# An antibody Fv against a HicA family toxin

This site on a bacterial addiction module toxin of the HicA family mixes aromatic rings, charged side chains and exposed backbone across strands and a helix. An antibody Fv has to cover the nonpolar surface without stranding polar groups away from water. All structures and binding effects described here are computed, not measured.

Target sequence: MGRLAGFDYRTVSRRLKKFGFEFCWQAAGSHEIWFCRKSGRYTTIPNHPGDLPEGTLRAILKQAGISPDEFLKK

Starting Fv: VH: QVQLVQSGAEVKKPGSSVKVSCKASGYTFSDYLIEWVRQAPGQGLEWMGIIYPASDFADYNQRFKGRVTITADESTSTAYMELSSLRSEDTAVYYCARSSYNRGFHLDLWGQGTLVTVSS VL: DIVMTQTPLSLSVTPGQPASISCRSSQSIVNKFYGTGLHWYLQKPGQSPQLLIYEVSNRFSGVPDRFSGSGSGTDFTLKISRVEAEDVGVYYCMQRYKGKGTFGQGTKLEIK

The predicted pose of the binder on its target:
Amino acid sequence: MGRLAGFDYRTVSRRLKKFGFEFCWQAAGSHEIWFCRKSGRYTTIPNHPGDLPEGTLRAILKQAGISPDEFLKK
Amino acid sequence: QVQLVQSGAEVKKPGSSVKVSCKASGYTFSDYLIEWVRQAPGQGLEWMGIIYPASDFADYNQRFKGRVTITADESTSTAYMELSSLRSEDTAVYYCARSSYNRGFHLDLWGQGTLVTVSS
Amino acid sequence: DIVMTQTPLSLSVTPGQPASISCRSSQSIVNKFYGTGLHWYLQKPGQSPQLLIYEVSNRFSGVPDRFSGSGSGTDFTLKISRVEAEDVGVYYCMQRYKGKGTFGQGTKLEIK
């Protein structure tokens, strides 16, 4: 039930890099836009202290086109 | 059936505010972005801002300097644009349009437009 | 702010003849690692705008192949190889650099 719990910005960004995502630009507030050249997809990542809420991480992965299973294997 | 349907025309006095709605249907609302574009009579298109509904944050054209607020309600699949401190120069057709997290944020679906007339 | 300048602002074309519209940005919007967010829209009389070309050169679904886009850096071009009566309207380029957007002034295309 908490499969996507306990991931902070550092861990999420590091794993997304393994999927080919790179920082693209700083958006409003703490939100960063990341882009994967291979897939042509963008996703948004909040950069603030602490673990991301599970719903936030789920949205990040959905927009990135990454399944939770794929993410958790990295 | 994929469409954006906007609220009806409005007539407003200077100094007041207007809130235009944009209801999405036929697709998963949170998988896309909503942007707002206006067009004054006889003039070109002007980008106003964007909302990221899944992340619930917006970004704006700085020309409006805090007069515009863009929001979204996922439960009703509806985006809103509120423009405050209206001036006669704000008389325009206001469009909502959909973009995606792919392919450079192109606007592939447009609402029908909402005429807002600001008159003294 | 990135300014997009279109030329010409108005075109009068005989049916069957080519047309070309230039769009120039005040700074480069090209990125070696990311797609270039330069798009073309057509607004036919009395209608909402519609997408023609996305990311410089890709035709949107249903757009005839007589429409093509090209360019890089600051200079972009929309070409219509053979203008038809249904092509009448105002053409806009739009840039999408870092999540912001700017339209060109528009180019009105008419049939003479």
């Amino acid at each position: 039930m908490g499969r996507l719990a306990g991931f902070d910005y550092r861990t999420v960004s590091r794993r997304l890099k393994k999927f080919g995502f790179e920082f693209c630009w700083q958006a409003a507030g703490s939100h960063e836009i990341w882009f994967c050249r291979k897939s042509g997809r963008y996703t948004t990542i909040p950069n603030h202290p602490g673990d991301l809420p599970e719903g936030t991480l789920r949205a990040i992965l959905k927009q990135a086109g990454i399944s939770p299973d794929e993410f958790l294997k990295k | 059936q994929v469409q954006l349907v906007q609220s009806g025309a409005e007539v407003k006095k200077p100094g007041s505010s207007v809130k235009v709605s944009c209801k999405a249907s036929g697709y998963t609302f949170s998988d896309y972005l909503i942007e707002w574009v206006r067009q004054a009579p006889g003039q070109g298109l002007e980008w106003m801002g964007i909302i990221y509904p899944a992340s619930d944050f917006a970004d704006y054209n700085q020309r409006f300097k805090g007069r515009v607020t863009i929001t979204a309600d996922e439960s009703t699949s509806t985006a809103y644009m509120e423009l405050s401190s209206l001036r006669s120069e704000d008389t325009a057709v206001y469009y909502c349009a959909r973009s995606s997290y792919n392919r450079g944020f192109h606007l592939d679906l447009w609402g029908q437009g909402t005429l807002v007339t600001v008159s003294s | 702010d990135i300014v997009m300048t279109q030329t010409p602002l108005s075109l009068s074309v005989t049916p069957g003849q080519p047309a070309s519209i230039s769009c120039r940005s005040s700074q480069s919007i090209v990125n070696k690692f990311y797609g270039t967010g330069l798009h073309w829209y057509l607004q036919k009389p009395g209608q909402s705008p519609q997408l023609l070309i996305y990311e410089v050169s890709n035709r949107f679904s249903g757009v005839p192949d007589r429409f093509s886009g090209s360019g890089s850096g600051t200079d972009f071009t929309l070409k219509i190889s053979r203008v038809e009566a249904e092509d009448v309207g105002v053409y806009y380029c739009m840039q999408r650099y870092k999540g912001k957007g700017t339209f060109g002034q528009g180019t009105k295309l008419e049939i003479k």

Numbering runs sequentially along each chain and follows no antibody scheme. The parent sequence is always the best design so far.

## CDR-L3 and CDR-H3 against the strands

The first mutant changes G to L at light-chain position 99, where the glycine only grazes target W25. As the predictions have it, this is a loss for binding. No reliable pose emerges, so the cause is uncertain, though the loop may need glycine's small size or flexibility.

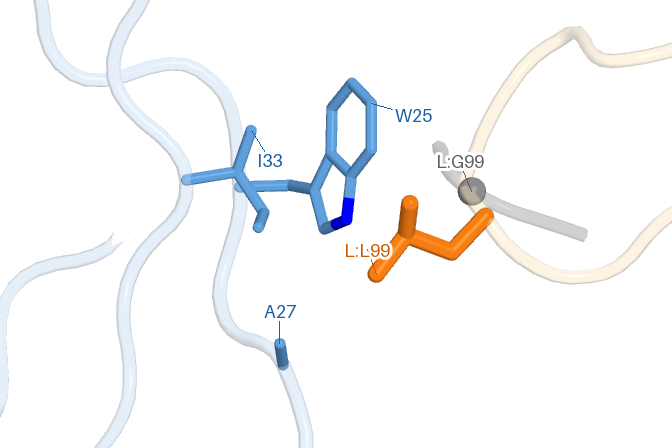
Light-chain G to L at position 99, with the old residue gray, the new one orange, and target W25, A27 and I33 blue. Here and below, any dashes link polar atoms that lie close in one sampled model; the text counts only contacts that most of the models share.

Light-chain K98 lies against target W25 and makes a backbone hydrogen bond with it. The variant with K to T at position 98, modelled with the target, appears to be a far weaker binder. Its placement is uncertain, but short, branched threonine plausibly cannot cover the indole ring as lysine's long aliphatic stem can.

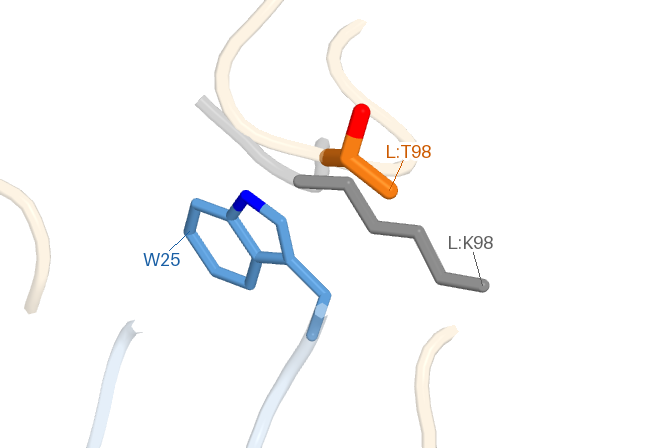
Light-chain K to T at position 98, beside target W25.

Changing F to H at heavy-chain position 105 alters a ring that rests on target W25 and Y42. The mutation is predicted to render the Fv less potent at binding. The model gives no dependable pose; histidine may be too polar for this aromatic patch.

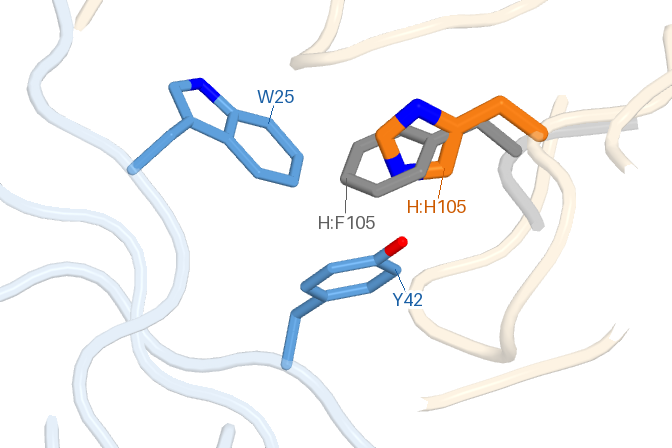
Heavy-chain F to H at position 105, with target W25 and Y42.

Heavy-chain R103 makes only glancing contact with target G40. With R to Y at position 103, the Fv is expected to rank alongside the parent sequence as a binder. Tyrosine also just brushes G40, suggesting that neither side chain contributes much. The starting design remains the parent.

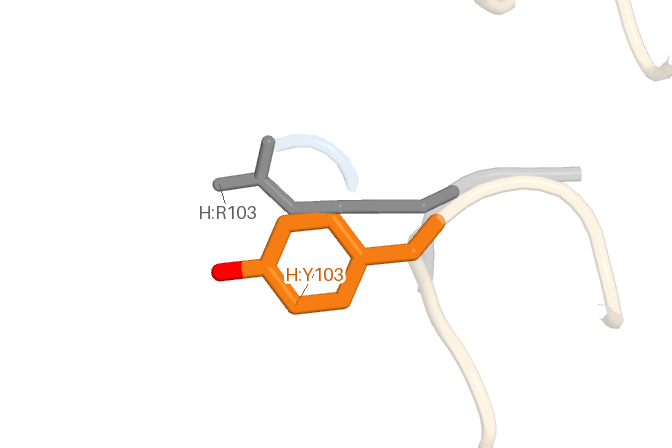
Heavy-chain R to Y at position 103, with no target residue near enough to draw.

## Where the strands meet the helix

The mutation S to F at heavy-chain position 55 replaces a serine that hydrogen-bonds to target T44. On the computed evidence, it is a large gain for binding, and this mutant becomes the parent sequence. The ring contacts target H31 and T44 on the strands and T56, A59, I60 and Q63 on the helix. Burying this surface probably outweighs losing both the hydrogen bond and the packing of heavy-chain Y52 against T44.

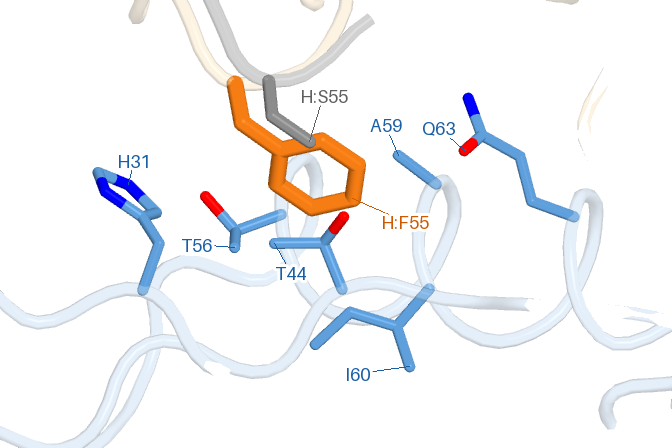
Heavy-chain S to F at position 55, among target H31, T44, T56, A59, I60 and Q63.

Heavy-chain Y101 pairs backbone to backbone with target Y42, lies against Y42, T43 and Q63, and hydrogen-bonds to Q63. Modelled in the complex, the mutant with Y to R at position 101 seems a weaker binder. Arginine keeps only the Q63 contacts, and other heavy-chain contacts with target G40, T56 and K62 drop away. The tyrosine ring may help seat CDR-H3 along the strand.

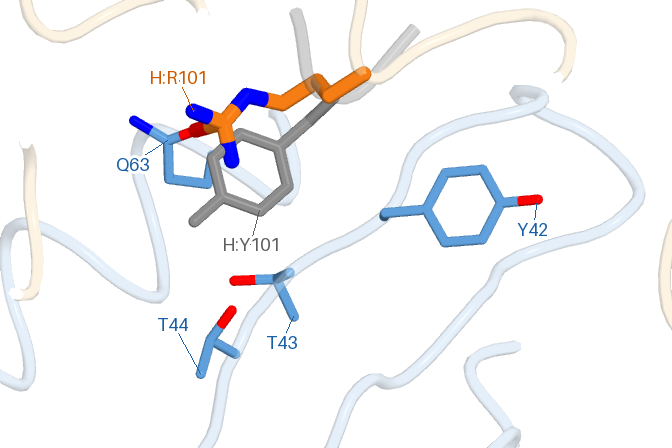
Heavy-chain Y to R at position 101, with target Y42, T43, T44 and Q63.

Changing Y to L at heavy-chain position 52 replaces a ring that sits on target I33. In the prediction, this makes the Fv far less potent at binding. No trustworthy pose results, but nonpolar character alone seems insufficient, perhaps because a branched side chain fits poorly in place of a flat one.

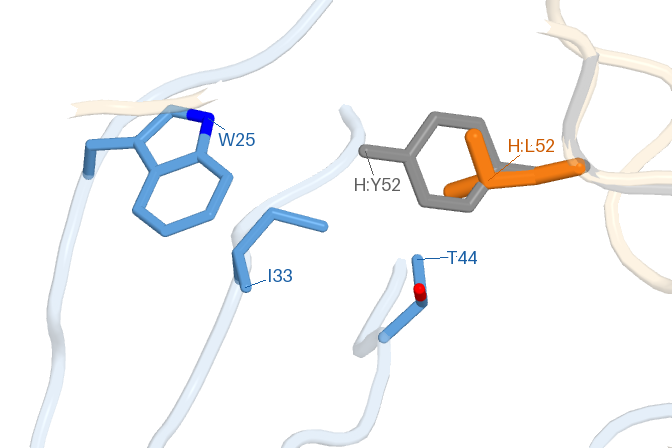
Heavy-chain Y to L at position 52, laid onto the parent's pose near target W25, I33 and T44.

## CDR-L1 and CDR-H2 across the sheet

Light-chain G35 skims target F35 and Y42. With G to I at position 35, the Fv likely ranks above the parent sequence in predicted binding, and the mutation is carried forward. Isoleucine and light-chain F33 both settle against target F35. Light-chain K32 gains a hydrogen bond to the backbone of target F23, while light-chain Y34 leaves target C24. Better nonpolar cover for the target's F35 ring is the probable benefit.

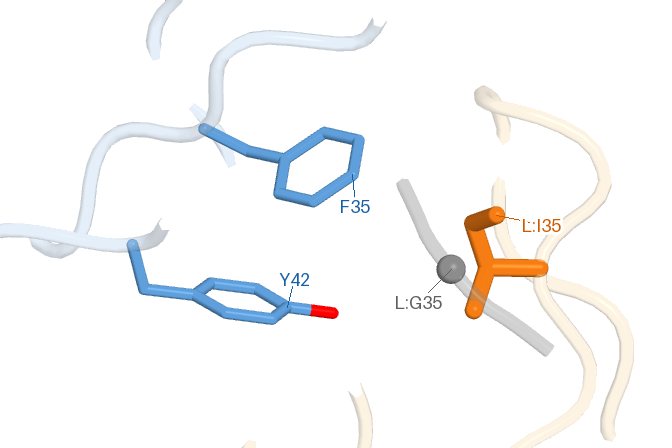
Light-chain G to I at position 35, with target F35 and Y42.

The next mutant carries Y to R at heavy-chain position 52, where tyrosine still leans on target I33. Judging by the model, this is a loss for binding. Arginine scarcely reaches target W25, I33 and T44. Heavy-chain D31 also stops packing against target K62, and heavy-chain Y101 loses its hydrogen bond to target Q63. A flexible, charged side chain seems a poor substitute for the ring.

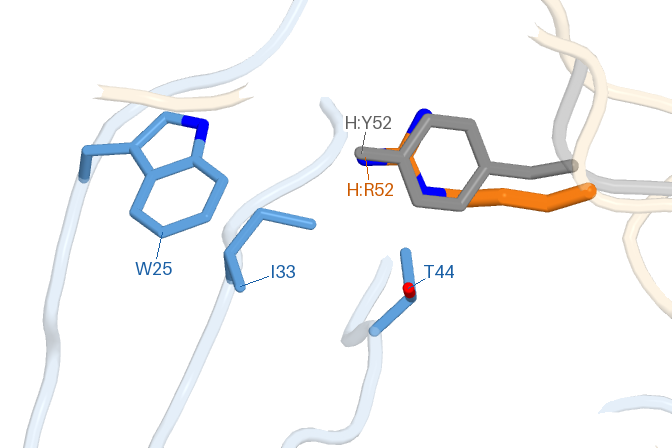
Heavy-chain Y to R at position 52, near target W25, I33 and T44.

Heavy-chain F57 covers target A27, A28, H31 and T44. The variant with F to R at position 57, modelled on the target, looks to be a much weaker binder. Arginine retains only H31, and heavy-chain R103 loses its backbone bond with target G40. New contacts from heavy-chain F55 to target H31 and heavy-chain D59 to target A28 apparently cannot replace the ring's broad cover.

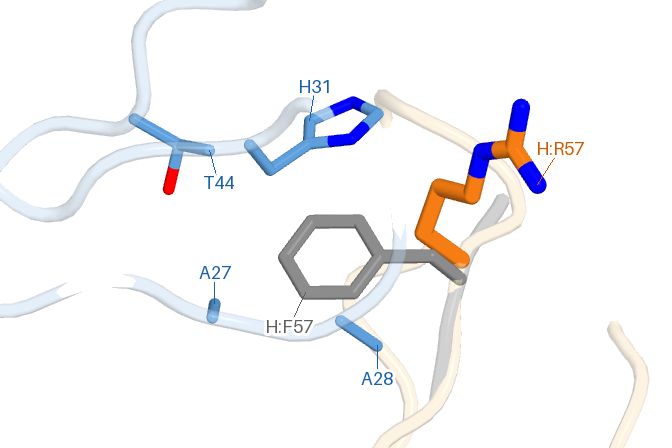
Heavy-chain F to R at position 57, with target A27, A28, H31 and T44.

## CDR-H3 beside target Y42

The mutation N to P at heavy-chain position 102 replaces a residue in faint contact with target S39, G40 and R41. It is computed to render the Fv more potent at binding, and it joins the parent sequence. Proline nestles against target Y42 and Q63 and takes over the backbone pairing with Y42 from heavy-chain Y101, while heavy-chain D59 meets target A28. Proline may stiffen the loop in a useful shape, offsetting two apparent costs: heavy-chain R103 loses its backbone bond with target G40 and sits near the like-charged target R41.

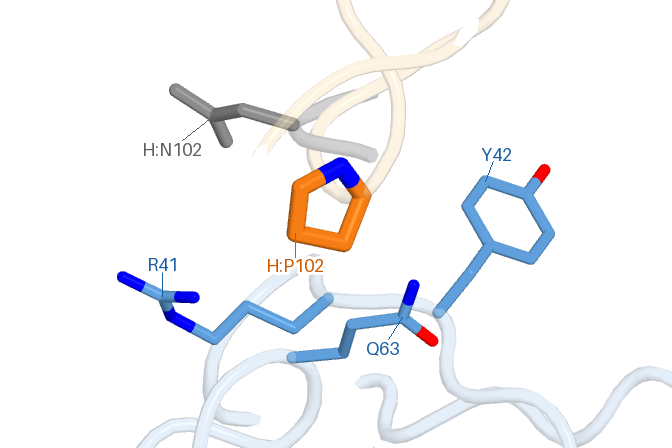
Heavy-chain N to P at position 102, with the earlier binder laid onto the new pose beside target R41, Y42 and Q63.

Heavy-chain G104 lies at the fringe of target Y42. With G to A at position 104, predicted binding is about level with the parent sequence, which keeps its glycine. Alanine touches Y42 just as lightly, so the methyl group seems to fit without adding useful contact.

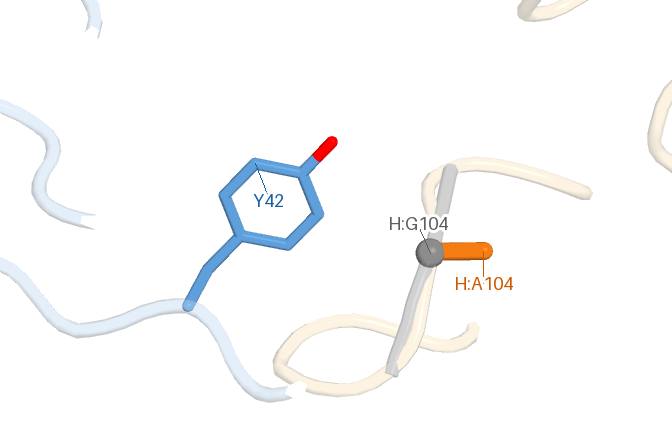
Heavy-chain G to A at position 104, next to target Y42.

## Around the heavy-chain footprint

Changing D to G at heavy-chain position 59 removes a side chain that now rests on target A28. The predictions count this as a loss for binding. Glycine makes no consistent contact with the target, and either the missing packing or a looser backbone could be responsible.

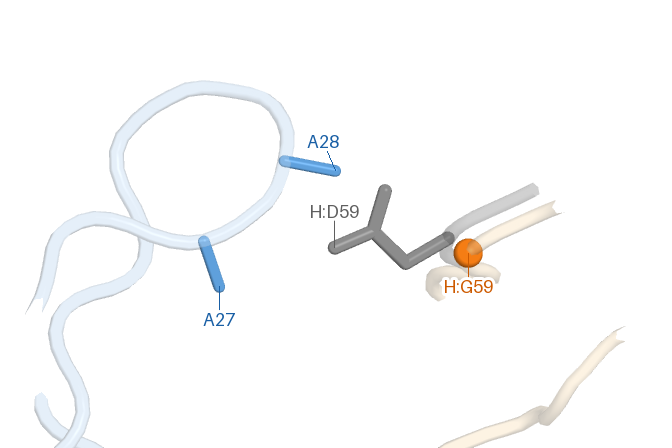
Heavy-chain D to G at position 59, near target A27 and A28.

Heavy-chain A54 just reaches target A59 on the helix. Modelled in the complex, the mutant with A to V at position 54 seems no different as a binder and is not retained. Valine sits more snugly against A59, but heavy-chain D59 loses target A28, so the effects may cancel.

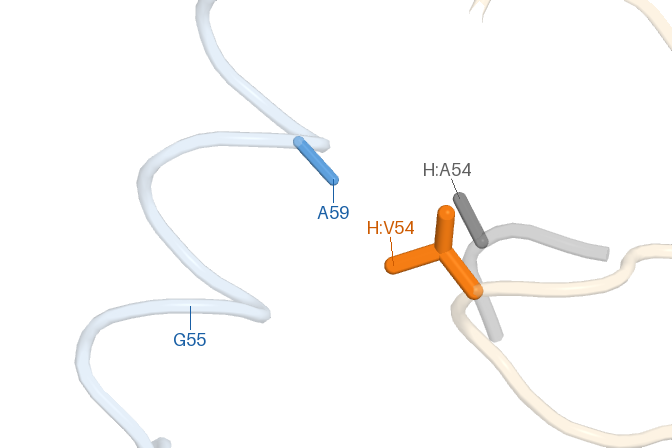
Heavy-chain A to V at position 54, with target G55 and A59.

The mutation Y to H at heavy-chain position 52 puts a smaller ring where tyrosine meets target I33. It is predicted to leave the Fv neither more nor less potent at binding, and tyrosine stays. Histidine only brushes target I33 and T44, while heavy-chain F55 picks up target H31. Set beside leucine and arginine, which are tested on earlier parents, this suggests that a flat aromatic ring is what matters.

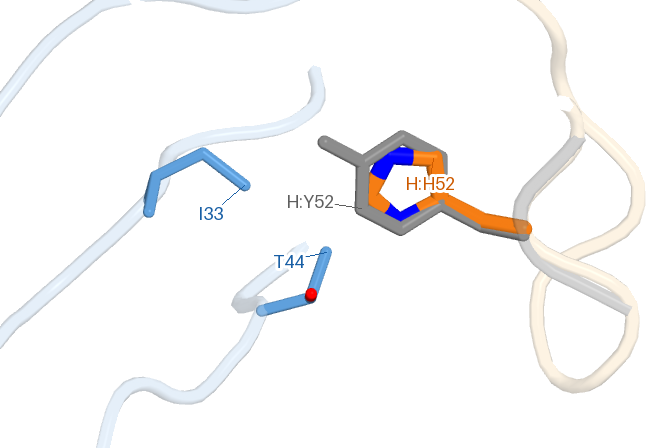
Heavy-chain Y to H at position 52, beside target I33 and T44.

Heavy-chain F105 still contacts target W25 and Y42. With F to I at position 105, the Fv is expected to bind about as well as the parent sequence, which remains unchanged. Isoleucine preserves both contacts. Given the earlier histidine result here, the position appears to need hydrophobic bulk more than aromaticity.

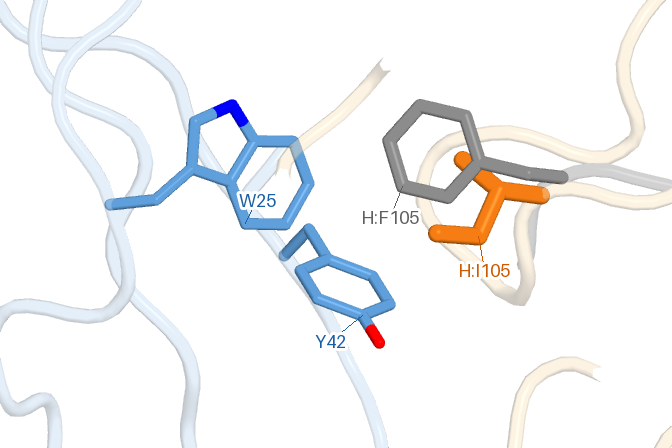
Heavy-chain F to I at position 105, with target W25 and Y42.

Changing F to S at heavy-chain position 55 restores the starting residue where the ring spans target T44, P46, T56, A59, I60 and Q63. By the model's account, this is a large loss for binding. Serine holds no steady contact with the target. CDR-H3 also gains packing on target G40 and R41 while losing some on T43 and Q63, which suggests that the ring helps anchor the neighbouring loop too.

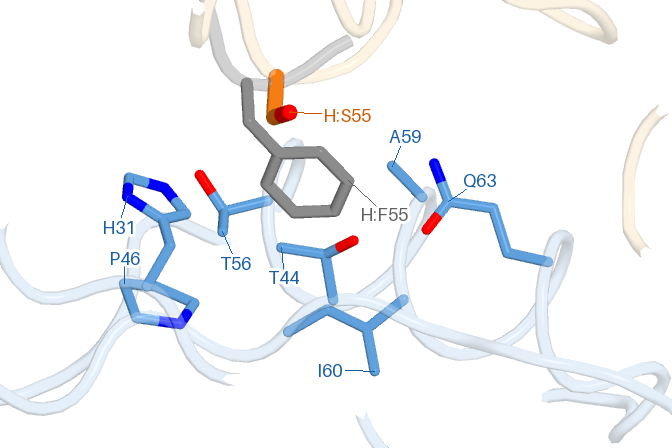
Heavy-chain F to S at position 55, among target H31, T44, P46, T56, A59, I60 and Q63.

## The whole interface

The best design combines S to F at heavy-chain position 55, N to P at heavy-chain position 102 and G to I at light-chain position 35. It is predicted to bind far better than the starting Fv, and its interface is modelled with confidence.

Final Fv: VH: QVQLVQSGAEVKKPGSSVKVSCKASGYTFSDYLIEWVRQAPGQGLEWMGIIYPAFDFADYNQRFKGRVTITADESTSTAYMELSSLRSEDTAVYYCARSSYPRGFHLDLWGQGTLVTVSS VL: DIVMTQTPLSLSVTPGQPASISCRSSQSIVNKFYITGLHWYLQKPGQSPQLLIYEVSNRFSGVPDRFSGSGSGTDFTLKISRVEAEDVGVYYCMQRYKGKGTFGQGTKLEIK

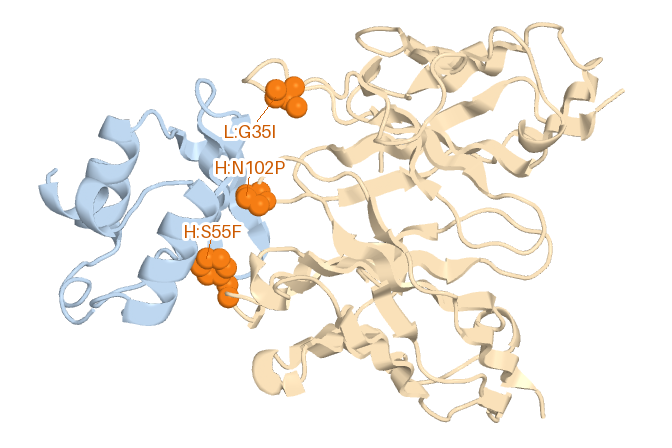
The final complex, with the target pale blue, the binder pale orange, and side chains that differ from the start as orange spheres.

The predictions favor nonpolar cover over the target's strands and their junction with the helix. In the heavy chain, F55 bridges that junction, F57 covers target A27, A28, H31 and T44, and Y101 and P102 lie along target Y42. Heavy-chain position 52 appears to want a ring, either tyrosine or histidine, whereas position 105 wants a hydrophobe, either phenylalanine or isoleucine. In the light chain, the models prefer I35 against target F35, and K98 and G99 beside target W25. Heavy-chain D31 forms a salt bridge with target K62, though no mutant tests its value.

The substitutions tried at heavy-chain positions 54, 103 and 104 make little predicted difference. In the heavy chain, the predictions argue against arginine at 52, 57 or 101, leucine at 52, serine at 55, glycine at 59 and histidine at 105. In the light chain, they argue against shortening K98 to threonine or enlarging G99 to leucine.